# Side-chain swaps in a minibinder against a saccharopine dehydrogenase domain

This site asks a binder to cover greasy side chains spread across helices, strands and loops while accommodating the charged groups among them. The target was the saccharopine dehydrogenase NADP binding domain-containing protein from Peronosporaceae, possibly one domain of the full protein.

Target sequence: MPSTRNVTDKRFDVVVYGATGFTGSLVARYVAAESESAVGNPSAIKWALAARSATKLTQVKEQLKTELPEVDPALIDAIPVVVADSSNEESLVQMVQQTKVVVSLVGPYKLYGELLIKACAENGGALL

Starting 63-residue binder: PKEELLKEFAEQFEKAIKEVKERKGPEVKDIVERVSKILIKAAKELLDLGYPYQFLHERILVV

In silico complex, binder last:
């Protein structure tokens, strides 16, 4: 069972994994709208964008600026990113260890979700 | 049937939230509850675009 040290080591409340796909970028927009409107609020969700491509994650941030013109673009630029690949178990373990919750939008889920579920289970977690 | 699909999505989240409180405590339960409300908003837009919503409710992992 993870210790209290592991809880305090968690950088994020939520990681949106697969944020560069169509569904993932749409979900990321809703999370950004909620999270960036709560700046300075101690109950704000600490979150990160995640995908296998750092370049595409930068593109997601640029699209978010277009879709959320009411949000300061510097706040969108500051959204943390995590690079993780569904075929690289170590990258998935590194991602899972940084967060309390993963929202996984990488598809097809049955083909690419097995290593993520394994990494989650090995860190005391479960699929909801 | 969009409203029925969203109702089923919300019901599955309600069940999961109760389990999360027991297993992970109120902090993680609060996070999942807040995320589920966001995902329901996203699901409404996906359904309007013709996208299958069932993809979303199977996608939350608690660590």
């Amino acid at each position: 069972m993870p210790s209290t040290r592991n809880v305090t080591d968690k950088r994020f409340d939520v990681v949106v994994y697969g944020a560069t796909g169509f569904t993932g970028s749409l979900v990321a927009r809703y999370v950004a709208a909620e999270s960036e409107s709560a700046v300075g609020n101690p109950s704000a969700i600490k979150w990160a964008l995640a995908a296998r491509s750092a370049t595409k994650l930068t593109q997601v941030k640029e699209q978010l600026k277009t879709e959320l013109p009411e949000v300061d673009p510097a706040l969108i630029d500051a959204i943390p990113v995590v690079v993780a690949d569904s075929s690289n178990e170590e990258s998935l373990v590194q991602m899972v260890q940084q967060t309390k919750v993963v929202v996984s939008l990488v598809g097809p889920y049955k083909l690419y979700g097995e290593l993520l579920i394994k990494a989650c289970a090995e860190n005391g977690g479960a699929l909801l | 049937p969009k409203e029925e699909l969203l109702k089923e999505f919300a019901e599955q989240f309600e069940k999961a939230i109760k389990e999360v409180k027991e297993r992970k405590g109120p902090e993680v339960k609060d996070i999942v509850e807040r995320v589920s409300k966001i995902l329901i908003k996203a699901a409404k837009e996906l359904l309007d675009l013709g996208y299958p919503y069932q993809f979303l409710h199977e996608r939350i992992l608690v660590v």

All structures and binding outcomes here were computational estimates, and none was measured. The binder's second helix lay across the site, supplying most of the starting contacts. Each trial made one or two swaps in the parent, the best design up to that point, and swaps were carried forward only where stated.

## Trial 1: I31F and L61F

Binder I31, in the second helix, rested against target D13, K100 and V101, while L61, in the strand, only grazed target A126 and L127. Together, the swaps were predicted to diminish binding. F31 lost V101, and F61 lay against I117 and L127. Either ring could have been responsible.

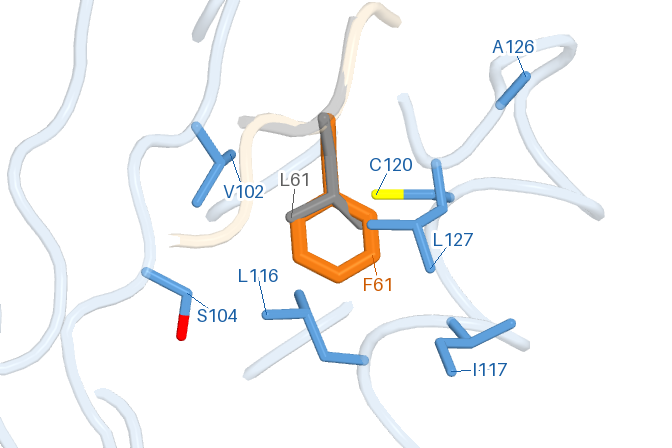
L61F near target I117, A126 and L127, with the old side chain gray, the new one orange and target residues blue. Dashes in these pictures mark polar contacts in a single prediction; a bond that most other predictions lack is treated as absent in the text.

## Trial 2: I31F

On its own, replacing the isoleucine that touched target D13, K100 and V101 was predicted to diminish binding sharply. F31 again lost V101, and binder V32 lost target L128. The ring probably fitted poorly where a branched chain had sat, and L61F may have softened the damage in the first trial.

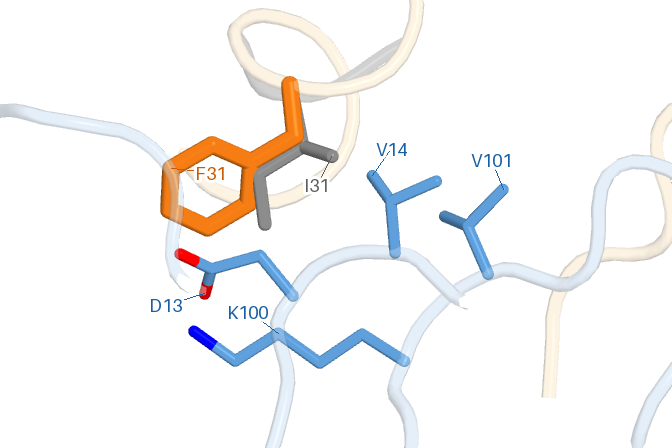
I31F near target D13, K100 and V101.

## Trial 3: I31V and L39Q

These swaps shortened binder I31 and put an amide at L39, which had touched target V27 and V103. Predicted binding was essentially unchanged. V31 kept D13 and V101, while Q39 merely brushed V103 and L128. New contacts, from binder A42 to target L26 and binder V63 to target C120, may have compensated.

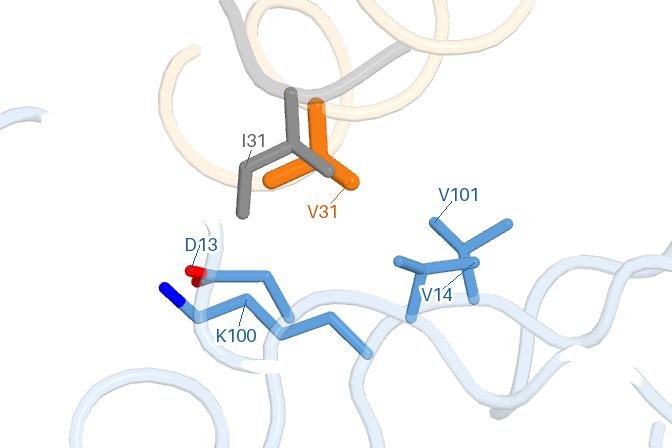
I31V near target D13, K100 and V101.

## Trial 4: E45Q and Y51N

Binder E45 lay against target L26 and Y30, forming a salt bridge with R29 and a hydrogen bond with Y30. Binder Y51, in a loop, touched target F22. The pair left predicted binding about level. Q45 kept its nonpolar contacts and hydrogen-bonded to both R29 and Y30, so a neutral amide seemed an adequate substitute. N51 made no lasting contact, but binder F55 gained target T23 and L105.

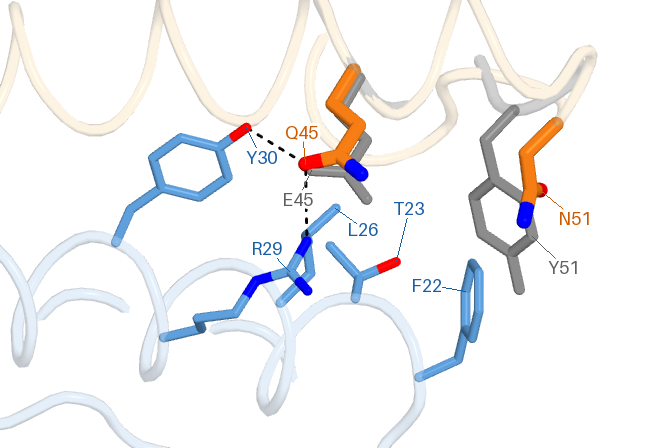
E45Q and Y51N near target F22, L26, R29 and Y30.

## Trial 5: L61F

Binder L61 had only skimmed target A126 and L127. Phenylalanine alone was predicted to boost binding, and this design became the parent. F61 nestled among target S104, Y109, L116, I117, C120 and L127, and its backbone hydrogen-bonded to that of V102. The broad ring probably filled a mostly nonpolar hollow and helped seat the binder's strand.

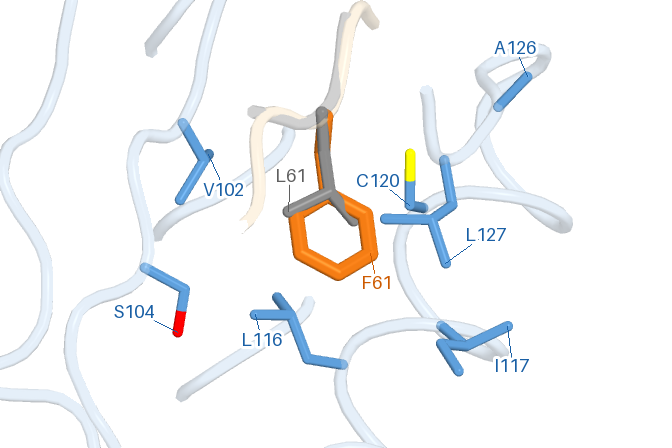
L61F near target V102, S104, L116, I117, C120 and L127.

## Trial 6: I38F

Binder I38, midway along the second helix, sat against target Y30, V31 and E34. A ring here was predicted to diminish binding. F38 kept all three partners, but binder K41 lost its salt bridge to E34 and binder E45 no longer lay against Y30. The extra bulk likely disturbed its neighbours.

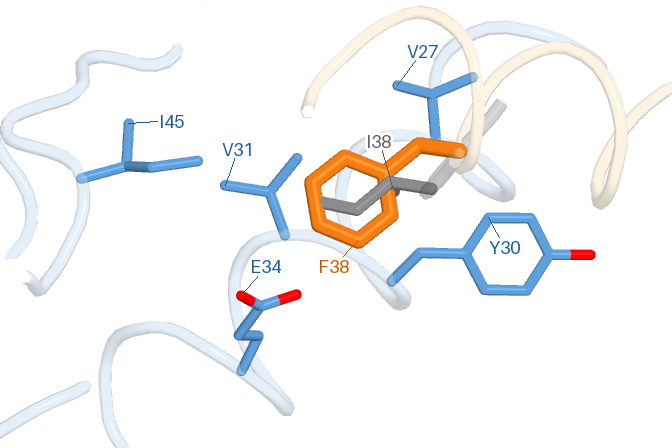
I38F near target Y30, V31 and E34.

## Trial 7: A42M

Binder A42 presented just a methyl group to target Y30. The model predicted diminished binding with methionine. M42 reached L26 and V27 as well, yet binder K41 lost Y30, and binder E45 lost both L26 and the R29 salt bridge. The long chain apparently gained its contacts by crowding out others.

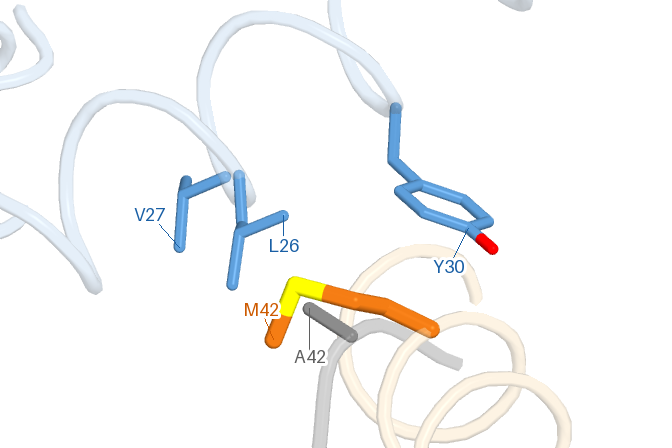
A42M near target L26, V27 and Y30.

## Trial 8: R34Q

Binder R34 hydrogen-bonded to the backbone of target S43 and leaned on I45. Glutamine made little difference to predicted binding. Q34 kept only I45, and the binder shifted, losing backbone bonds to target S104 and L128 while its R59 gained a hydrogen bond to target Y109. The S43 bond therefore looked dispensable.

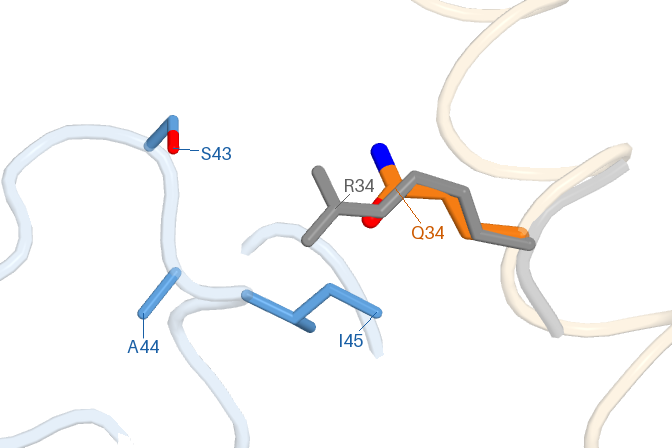
R34Q near target S43, A44 and I45.

## Trial 9: V35N and I38L

Binder V35 touched target V14, and binder I38 touched target Y30, V31 and E34. A large drop in binding was predicted for the pair. N35 contacted V14 and V103, while L38 lost E34. Burying an amide between valines without a hydrogen-bond partner was a plausible cost, although leucine's different branching could also have contributed.

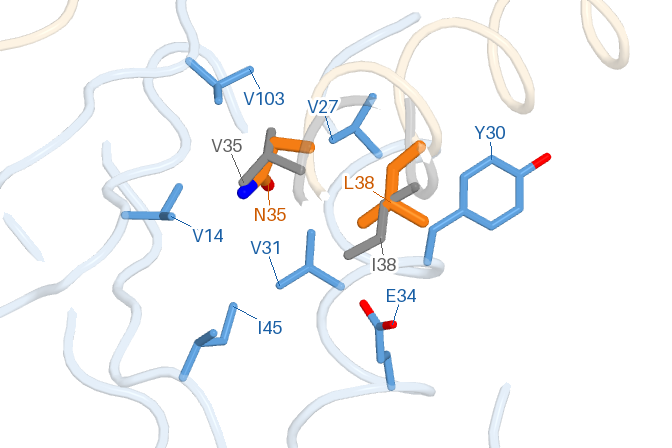
V35N and I38L near target V14, Y30, V31, E34 and V103.

## Trial 10: V35Q and F61Y

These swaps replaced binder V35, against target V14, and added a hydroxyl to F61, in the hollow around target L116 and C120. They were predicted to diminish binding. Q35 touched V14 and V103. In a shifted pose, Y61 kept Y109, I117 and L127, but its backbone bonded to L127 instead of V102. Either polar group may have suited its greasy surroundings poorly.

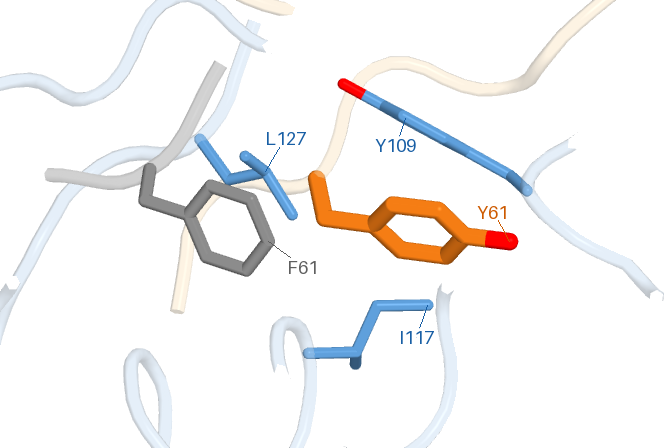
F61Y near target Y109, I117 and L127, with the old binder laid onto the new pose.

## Trial 11: I38V and F61R

Binder I38, against target Y30, V31 and E34, was trimmed, and the ring in the hollow at 61 gave way to a charged chain. Predicted binding diminished. V38 kept its partners, but the pose moved, leaving R61 with target I117 and a backbone bond to L127. Arginine was the likelier cause, though it was not tested alone.

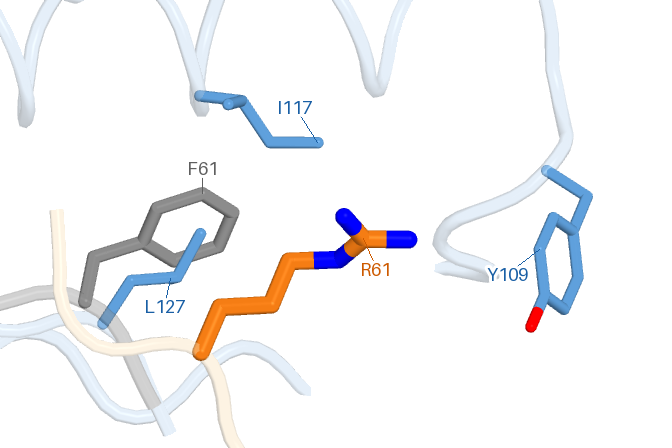
F61R near target Y109, I117 and L127, with the old binder laid onto the new pose.

## Trial 12: E19D and V62Q

Binder E19, in the first helix, had no lasting target contact. Binder V62 touched target L128 and shared a backbone hydrogen bond with A126. The combination was predicted to diminish binding greatly. D19 remained free, while the binder shifted and Q62 met target Y109 and the S104 backbone. That rearrangement pointed toward V62Q, without excluding E19D.

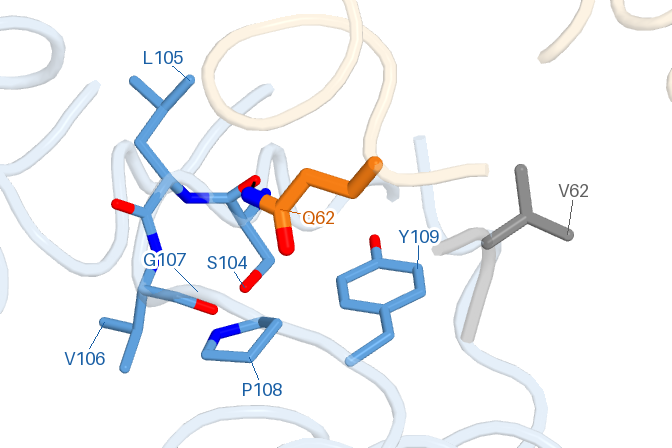
V62Q near target S104 and Y109, with the old binder laid onto the new pose.

## Trial 13: F61G

Glycine removed the binder side chain that had touched target Y109, L116, I117 and their neighbours. This was predicted to diminish binding. G61 only brushed L127 and L128, the pose shifted, and binder R59 and I60 lost their backbone bonds to the target. Losing the ring and gaining flexibility probably loosened the strand.

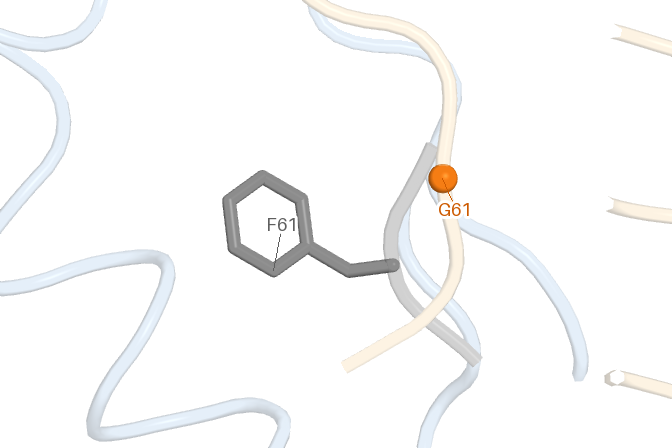
F61G, with the old binder laid onto the new pose and no target residue close enough to draw.

## Trial 14: I60A and F61V

Binder I60 met target L128 through both side chain and backbone, and F61 occupied the hollow. Shrinking both left predicted binding roughly unchanged. The pose shifted, A60 made only glancing contacts, and V61 touched target Y109 and bonded to the L127 backbone. The contacts did not explain this tolerance, but the ring was evidently not the only workable option.

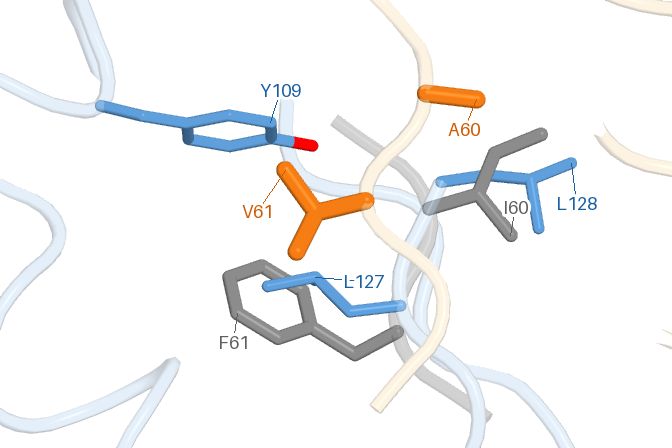
I60A and F61V near target Y109, L127 and L128, with the old binder laid onto the new pose.

## Trial 15: A16K and E27L

Binder A16, in the first helix, touched target L128, and binder E27, in the second, formed a salt bridge with target K100. The swaps were predicted to boost binding, and both entered the new parent. K16 had no lasting contact, L27 grazed target V7 and T8, and binder V28 gained V7. That small nonpolar patch may have helped, but the contacts explained little and neither swap was isolated.

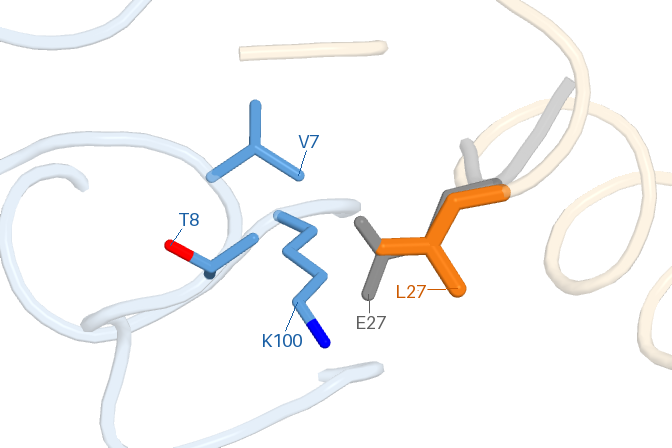
E27L near target V7, T8 and K100.

## Trial 16: I31F and I38F

Rings replaced binder I31, against target D13, K100 and V101, and binder I38, against target Y30, V31 and E34. Predicted binding fell steeply. No reliable bound arrangement emerged, so new contacts could not be assigned. The result was consistent with each ring's earlier cost.

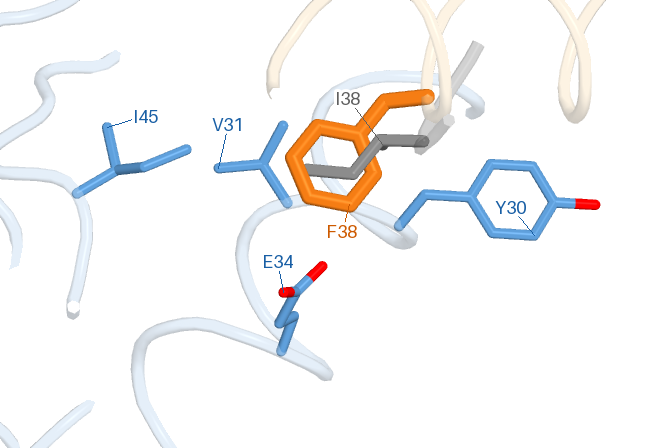
I38F near target Y30, V31, E34 and I45.

## Trial 17: K24N and I38F

Binder K24, in the first helix, skimmed target G124, G125 and A126, while I38 held its usual contacts. These swaps were predicted to diminish binding markedly. N24 brushed only A126 and F38 kept the same partners, but the pose shifted, and binder A42 and E45 no longer rested on target Y30. Crowding at 38 again seemed likely, with K24N's share unknown.

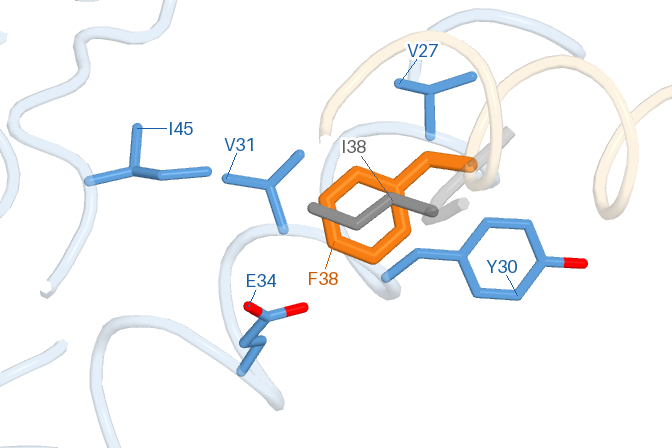
K24N and I38F trial, showing I38F near target Y30, V31 and E34.

## What this target wants from a binder

The best design came from trial 15 and carried A16K, E27L and L61F. It had a confidently modelled interface and was predicted to bind far better than the start.

Final binder: PKEELLKEFAEQFEKKIKEVKERKGPLVKDIVERVSKILIKAAKELLDLGYPYQFLHERIFVV

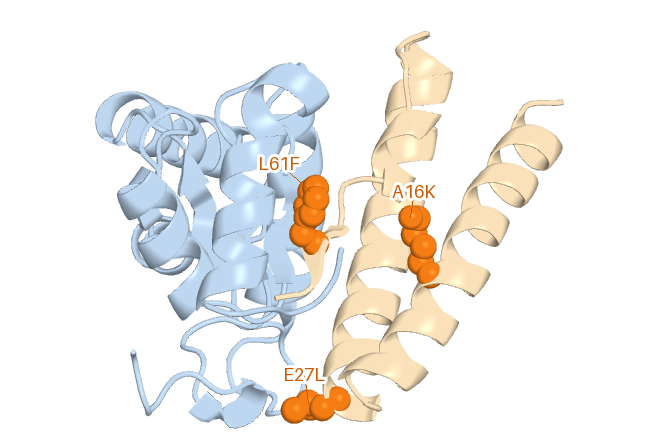
The final complex, with the target pale blue, the binder pale orange and the changed side chains as orange spheres.

The predictions favored compact nonpolar side chains along the binder's second helix: I31 against target V101, V35 against target V14, and I38 and A42 against target Y30. Rings at 31 or 38 and methionine at 42 were disfavored, as were both pairs that put an amide at 35. Binder E45 linked target R29 and Y30, although glutamine was tolerated there in a paired swap, and alone at 34.

In the binder's strand, the predictions favored phenylalanine at 61, against target Y109 and L116, with backbone hydrogen bonds from binder 59, 61 and 63 to target S104, V102 and K100. Valine at 61 was tolerated alongside I60A, whereas glycine and the pairs containing Y61, R61 or Q62 fared worse. K16 and L27 were favored as a pair, with their separate contributions unresolved.